Shaping a minibinder against ribosome maturation factor RimM

The starting design is a 63-residue minibinder that lays a short strand and two helices against ribosome maturation factor RimM from Actinomycetes. Every structure and every verdict on binding here comes from computation, with nothing measured.

The target sequence, possibly a single domain: MFIVDTADLPTIDDPDEFYDHELEGMRVITVDGTAVGVVREVLHTAAGELLSVKADPDGREVLVPFVSAIVTSVSRETSTVCIDPPDGLLNLDQV

The starting binder: QDYPKISIFNFAKSKNGKFSIKMLEEIIKMLEEFLKRDKDKAELIRKLIDFFKRRLEALKKSQ

Predicted complex (target, then binder):
């Protein structure tokens, strides 16, 4: 079994492409600056990806589709994912 | 060995915030595939599917 240190991975030159481990741990905020939480995991299918976010303060899971209509920016420099979610997306488990 | 990578489509140009019928259908399709595989997230995924289906129906009625 070969173990690869993430520091040895090729640098991604495309500003719109990211490794999963780059996204994991990024802070999630809304476009108005409201803190949402931290990316815990990236979920993959053949049809697309979801971000699993551990939301502040209760640690509940929020699933955010990784699509340009919702994710407005991803910054390696600030380790931040900025989202503009449709109303109610962040509160699906509330009555 | 390749680590998984993802791309965000139209990231640099998409500031529209609008959902198209096609985009909603693709999101719903993605979520339905997750539902088949991920039983420990199934309840949350079903709520998300319902959320986007309601938006899709509303958009179709407005066109």
């Amino acid at each position: 079994m070969f173990i690869v240190d993430t520091a040895d991975l090729p640098t991604i030159d495309d500003p719109d492409e990211f490794y999963d481990h780059e996204l994991e741990g990024m802070r999630v905020i809304t476009v108005d600056g409201t803190a949402v939480g931290v990316v815990r995991e990236v979920l993959h299918t053949a049809a697309g990806e979801l971000l699993s976010v551990k939301a502040d303060p209760d640690g509940r899971e929020v699933l955010v589709p990784f699509v340009s209509a919702i994710v407005t920016s991803v910054s390696r420099e600030t380790s931040t994912v900025c989202i503009d979610p449709p109303d109610g997306l962040l509160n699906l488990d509330q009555v | 060995q390749d680590y998984p990578k993802i791309s965000i489509f139209n990231f640099a140009k998409s500031k529209n915030g609008k959902f198209s019928i096609k985009m909603l259908e693709e999101i719903i399709k993605m979520l339905e595939e997750f539902l088949k595989r991920d039983k420990d997230k199934a309840e949350l995924i079903r709520k998300l599917i319902d959320f986007f289906k309601r938006r899709l129906e509303a958009l179709k009625k407005s066109q």

The binder's opening segment pairs its backbone with target Asp16, Phe18 and Asp20. Its first helix covers target Leu43, Leu50, Pro65 and Val67, while its second meets the target loop from Pro86 to Leu92. Each mutant is made from, and compared with, the working design, meaning the best so far.

Changing binder isoleucine 8 to leucine makes no real difference in silico. Both loop residues form a backbone hydrogen bond with target Asp16 and rest against Phe66, Val67, Ser68 and Val71, so the two similar hydrocarbons appear interchangeable. Isoleucine stays.

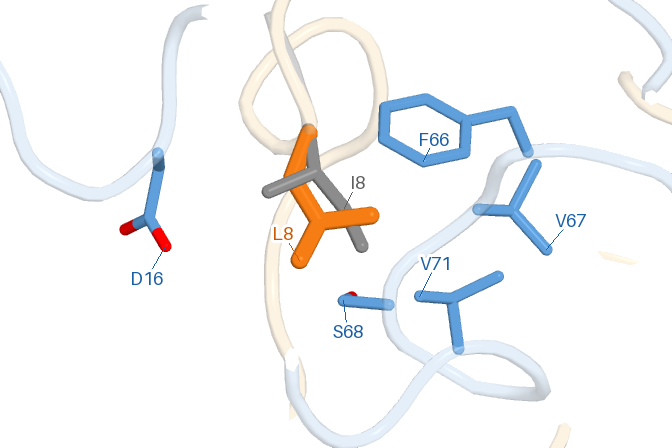
Isoleucine 8 (old side chain, gray) to leucine (new, orange), with target Asp16, Phe66 and Val71 in blue. Here and below, any dashes link polar atoms that lie close in one sampled model; some don't hold up in repeat predictions, and the text doesn't count them.

With binder tyrosine 3 changed to lysine, the mutant ties with the working design and is set aside. Tyrosine, in the opening loop, lies against target Leu9 and Tyr19; lysine only grazes Tyr19 and Asp20, and binder Pro4 loses its hydrogen bond to target Asp20. These contacts seem dispensable.

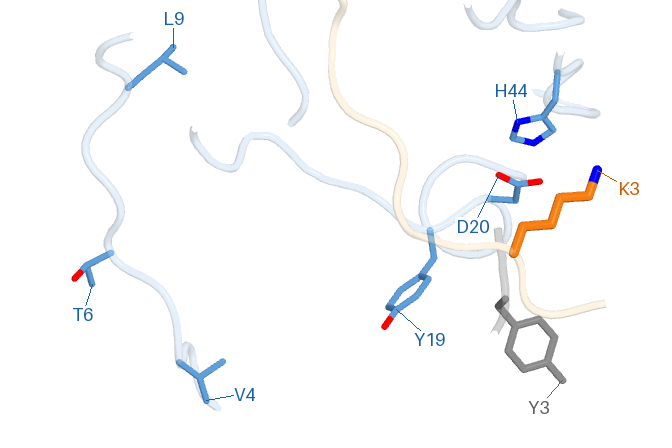
Tyrosine 3 to lysine, near target Leu9, Tyr19 and Asp20.

Isoleucine 27 to lysine, in the binder's first helix, underperforms badly in silico. Isoleucine touches target Val67, whereas the mutant cannot be placed reliably. A charge on this nonpolar surface is a plausible cause, though there are no dependable new contacts to inspect.

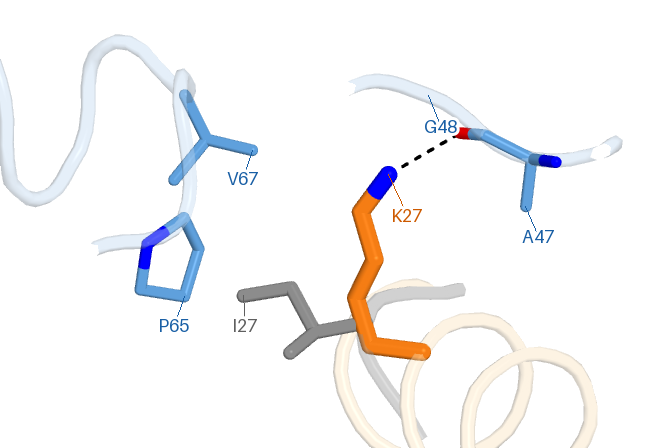
Isoleucine 27 to lysine, near target Pro65 and Val67.

Binder phenylalanine 11 to threonine leaves the prediction level. The loop phenylalanine hardly reaches target Ser68, while threonine hydrogen-bonds to it and touches Val67. Binder Pro4 loses its backbone bond to target Asp20, perhaps offsetting the gain, and the change is not kept.

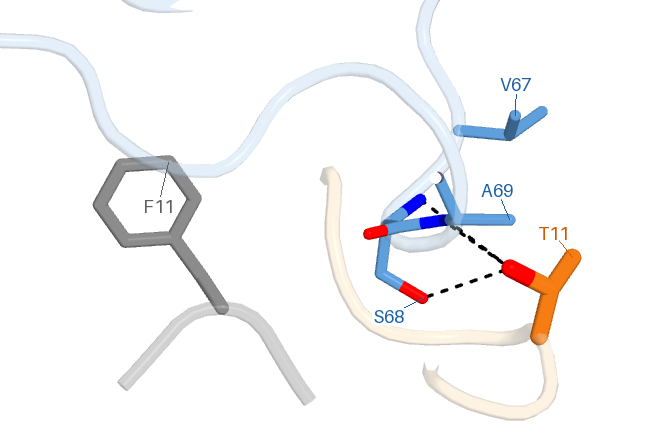
Phenylalanine 11 to threonine by target Val67, Ser68 and Ala69, with the old binder overlaid on the new pose.

Next door, alanine 12 to proline also performs on a par with the working design. Alanine has no consistent target contact and proline merely brushes target Ser68, so stiffening the loop here seems to offer little.

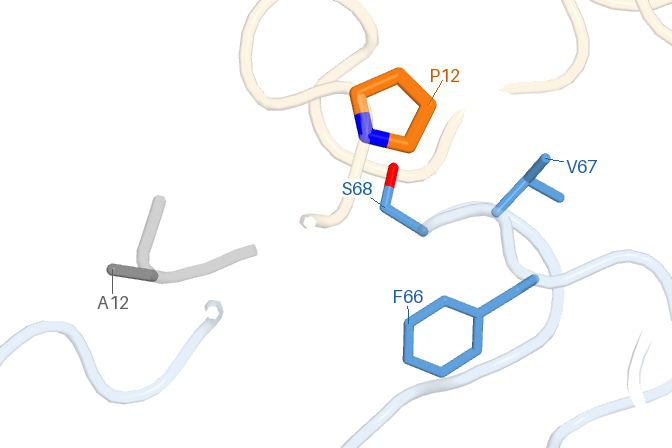
Alanine 12 to proline by target Phe66, Val67 and Ser68, with the old binder overlaid on the new pose.

Changing binder isoleucine 8 to tryptophan yields another draw. The large ring keeps the backbone bond to target Asp16 but trades Val67 and Ser68 for contacts including Phe18 and Thr72 through Val74. The site apparently accepts bulk without rewarding it.

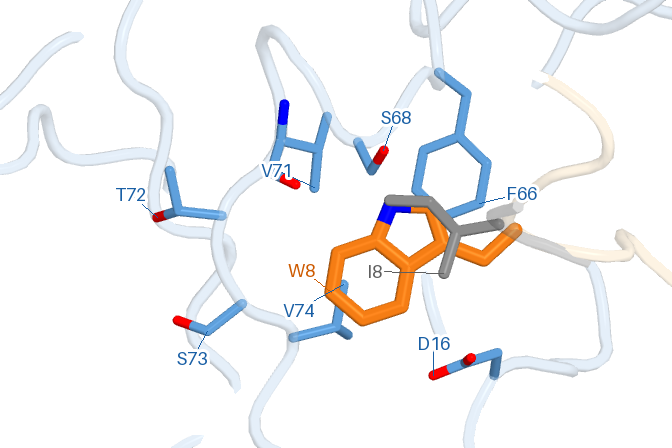
Isoleucine 8 to tryptophan, near target Asp16, Phe66 and Val71 through Val74.

In the binder's first helix, phenylalanine 34 to asparagine has no appreciable computed effect. Asparagine loses target His44 but still reaches Leu43, Thr45 and Leu50, suggesting that the ring is not essential.

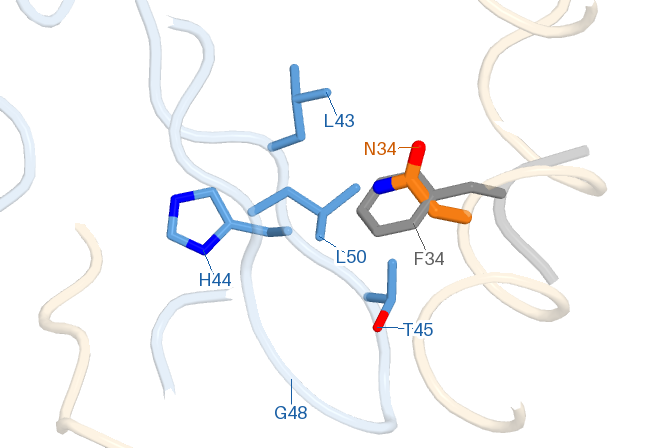
Phenylalanine 34 to asparagine, near target Leu43, His44, Thr45 and Leu50.

Phenylalanine 52 to valine, in the binder's second helix, underperforms in silico. The ring spans target Pro65 and Leu89, while valine makes no lasting contact, probably because it is too short. The starting sequence remains the working design.

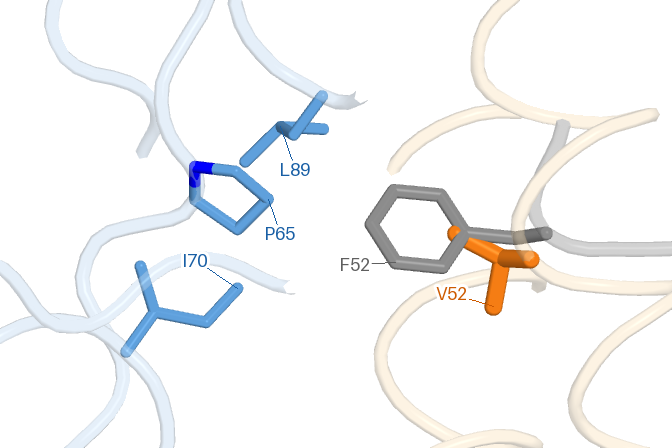
Phenylalanine 52 to valine, near target Pro65, Ile70 and Leu89.

Isoleucine 6 to alanine, in the binder's strand, outperforms the working design in silico and is carried forward. Alanine gives up target Leu23, Val42 and His44 while keeping Glu49, Phe66 and the backbone bond to Phe18. Binder Ser7 gains a backbone hydrogen bond to target Glu49, so a smaller side chain may let the strand settle more comfortably.

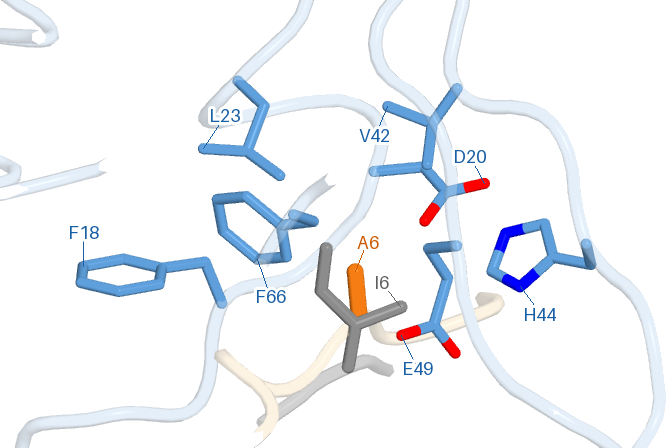
Isoleucine 6 to alanine, among target Phe18, Leu23, Val42, His44, Glu49 and Phe66.

Changing binder phenylalanine 9 to leucine gives a mutant that outperforms in silico and becomes the working design. Both loop residues touch target Val67 and pair their backbones with Phe66 and Ser68. With leucine there is a further backbone hydrogen bond to Ser68, possibly because the loop fits more closely without the ring.

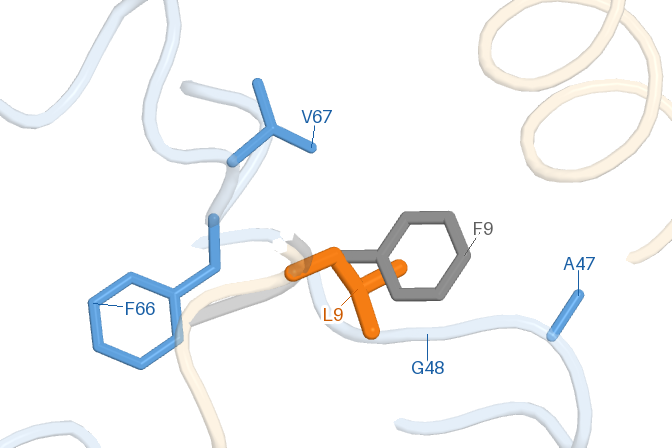
Phenylalanine 9 to leucine, near target Ala47, Gly48, Phe66 and Val67.

Leucine 31 to lysine, in the binder's first helix, underperforms by a wide computed margin. Lysine still touches target Leu50, but nearby contacts shift, with binder Leu9 losing target Val67 and binder Met30 losing target Pro65. The likely cost is a charged group drawn away from water onto a hydrophobic patch.

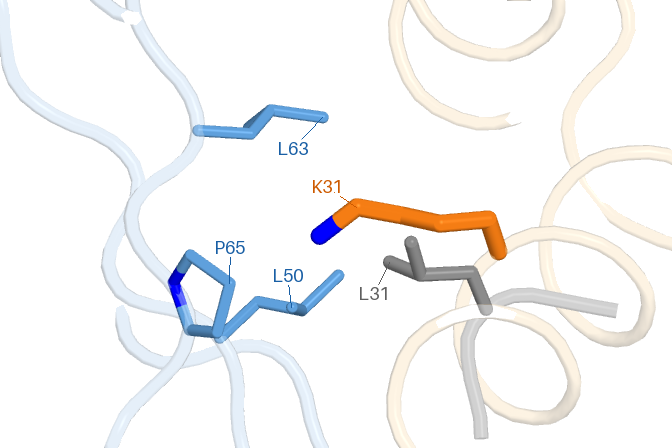
Leucine 31 to lysine, near target Leu50, Leu63 and Pro65.

When binder alanine 6 changes to methionine, the mutant heavily underperforms in silico. Methionine reaches target Leu23, Val42 and His44, as isoleucine does, and the bond from binder Ser7 to target Glu49 disappears. Together, the three variants suggest that seating the strand matters more than filling this space.

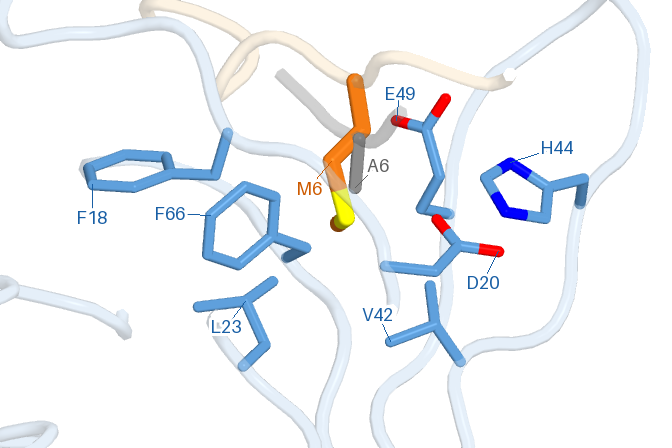
Alanine 6 to methionine, among target Phe18, Leu23, Val42, His44 and Glu49.

Phenylalanine 51 to glutamate, in the binder's second helix, underperforms in the prediction. The ring covers target Pro86 through Leu89 and Leu92, whereas glutamate only skims Asp87 and Leu92. Lost nonpolar packing probably explains this, perhaps with repulsion from Asp87.

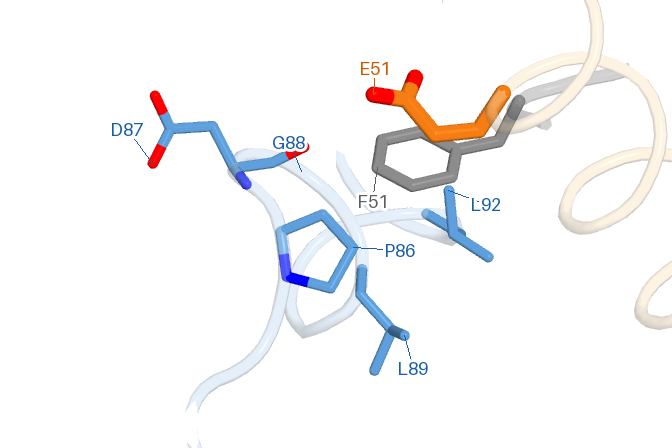
Phenylalanine 51 to glutamate, beside target Pro86 through Leu89 and Leu92.

In the same helix, lysine 47 to alanine comes out even and is not adopted. Either residue touches target Leu92, so the long charged side chain seems unnecessary. A new hydrogen bond from binder Arg55 to the target Asp87 backbone brings no evident benefit.

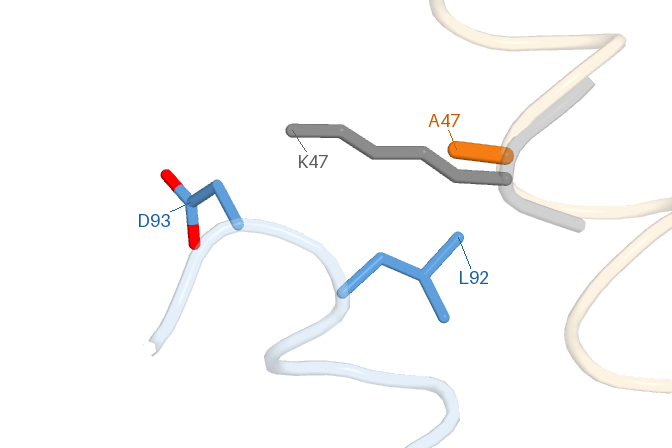
Lysine 47 to alanine, near target Leu92 and Asp93.

Binder asparagine 10 to serine underperforms the working design in silico. Both loop residues hydrogen-bond to target Ser68, but with serine, binder Phe11 loses its backbone bond to that residue and binder Lys13 loses contact with target Ala69. Asparagine may help hold its neighbours in place.

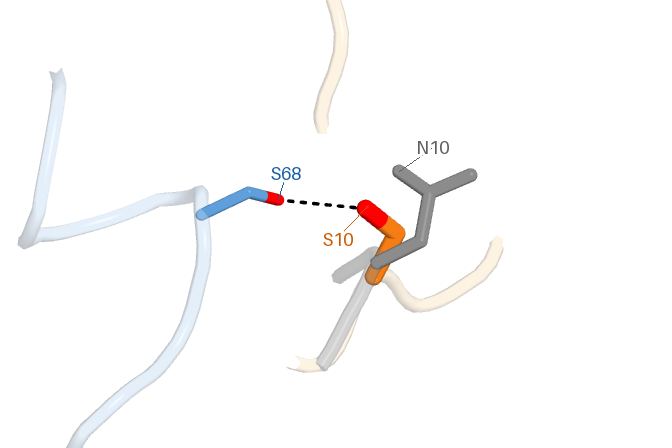
Asparagine 10 to serine, beside target Ser68.

Aspartate 38 to tyrosine, in the loop between the binder's helices, outperforms in silico and is kept. Aspartate scarcely meets target Leu43; tyrosine lies against it and hydrogen-bonds to the His44 backbone. Binder Arg37 also gains a bond to that backbone. A ring with a polar tip plausibly suits a strand offering both a nonpolar side chain and free backbone groups.

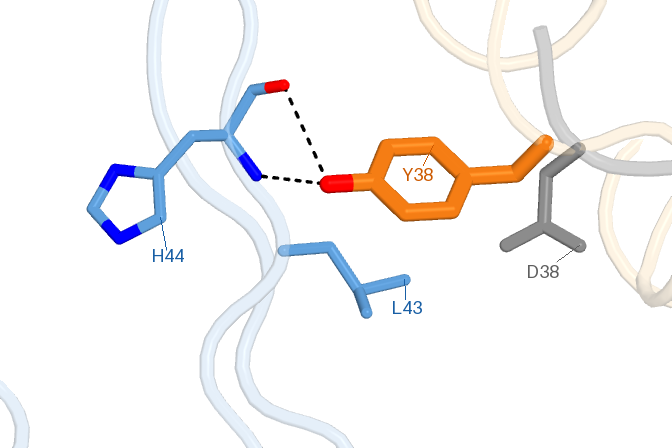
Aspartate 38 to tyrosine, beside target Leu43 and His44.

The best design overall combines isoleucine 6 to alanine, phenylalanine 9 to leucine and aspartate 38 to tyrosine. It far outperforms the start in silico, and its interface is predicted with confidence.

Its sequence: QDYPKASILNFAKSKNGKFSIKMLEEIIKMLEEFLKRYKDKAELIRKLIDFFKRRLEALKKSQ

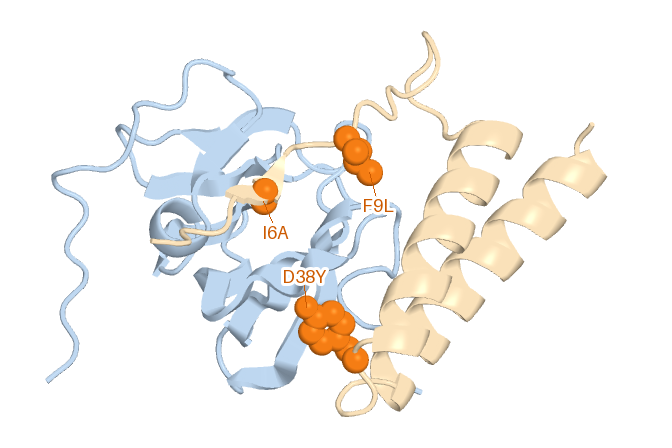
The final complex, with the target pale blue, the binder pale orange and the changed side chains as orange spheres.

Against this target, the predictions favor a binder whose strand and following loop pair with the backbone of target Phe18, Phe66 and Ser68. On the binder, that means a small alanine at position 6, leucine over phenylalanine at 9 and asparagine over serine at 10. They also favor nonpolar residues at 27 and 31 facing the target's Val67 and Leu50 region, phenylalanines at 51 and 52 near target Leu89, and tyrosine at 38 beside target Leu43 and His44. Binder positions 3, 8, 11, 12, 34 and 47 tolerate the changes tried. The predictions argue against bulk at 6, lysine at 27 or 31, glutamate at 51 and a short side chain at 52.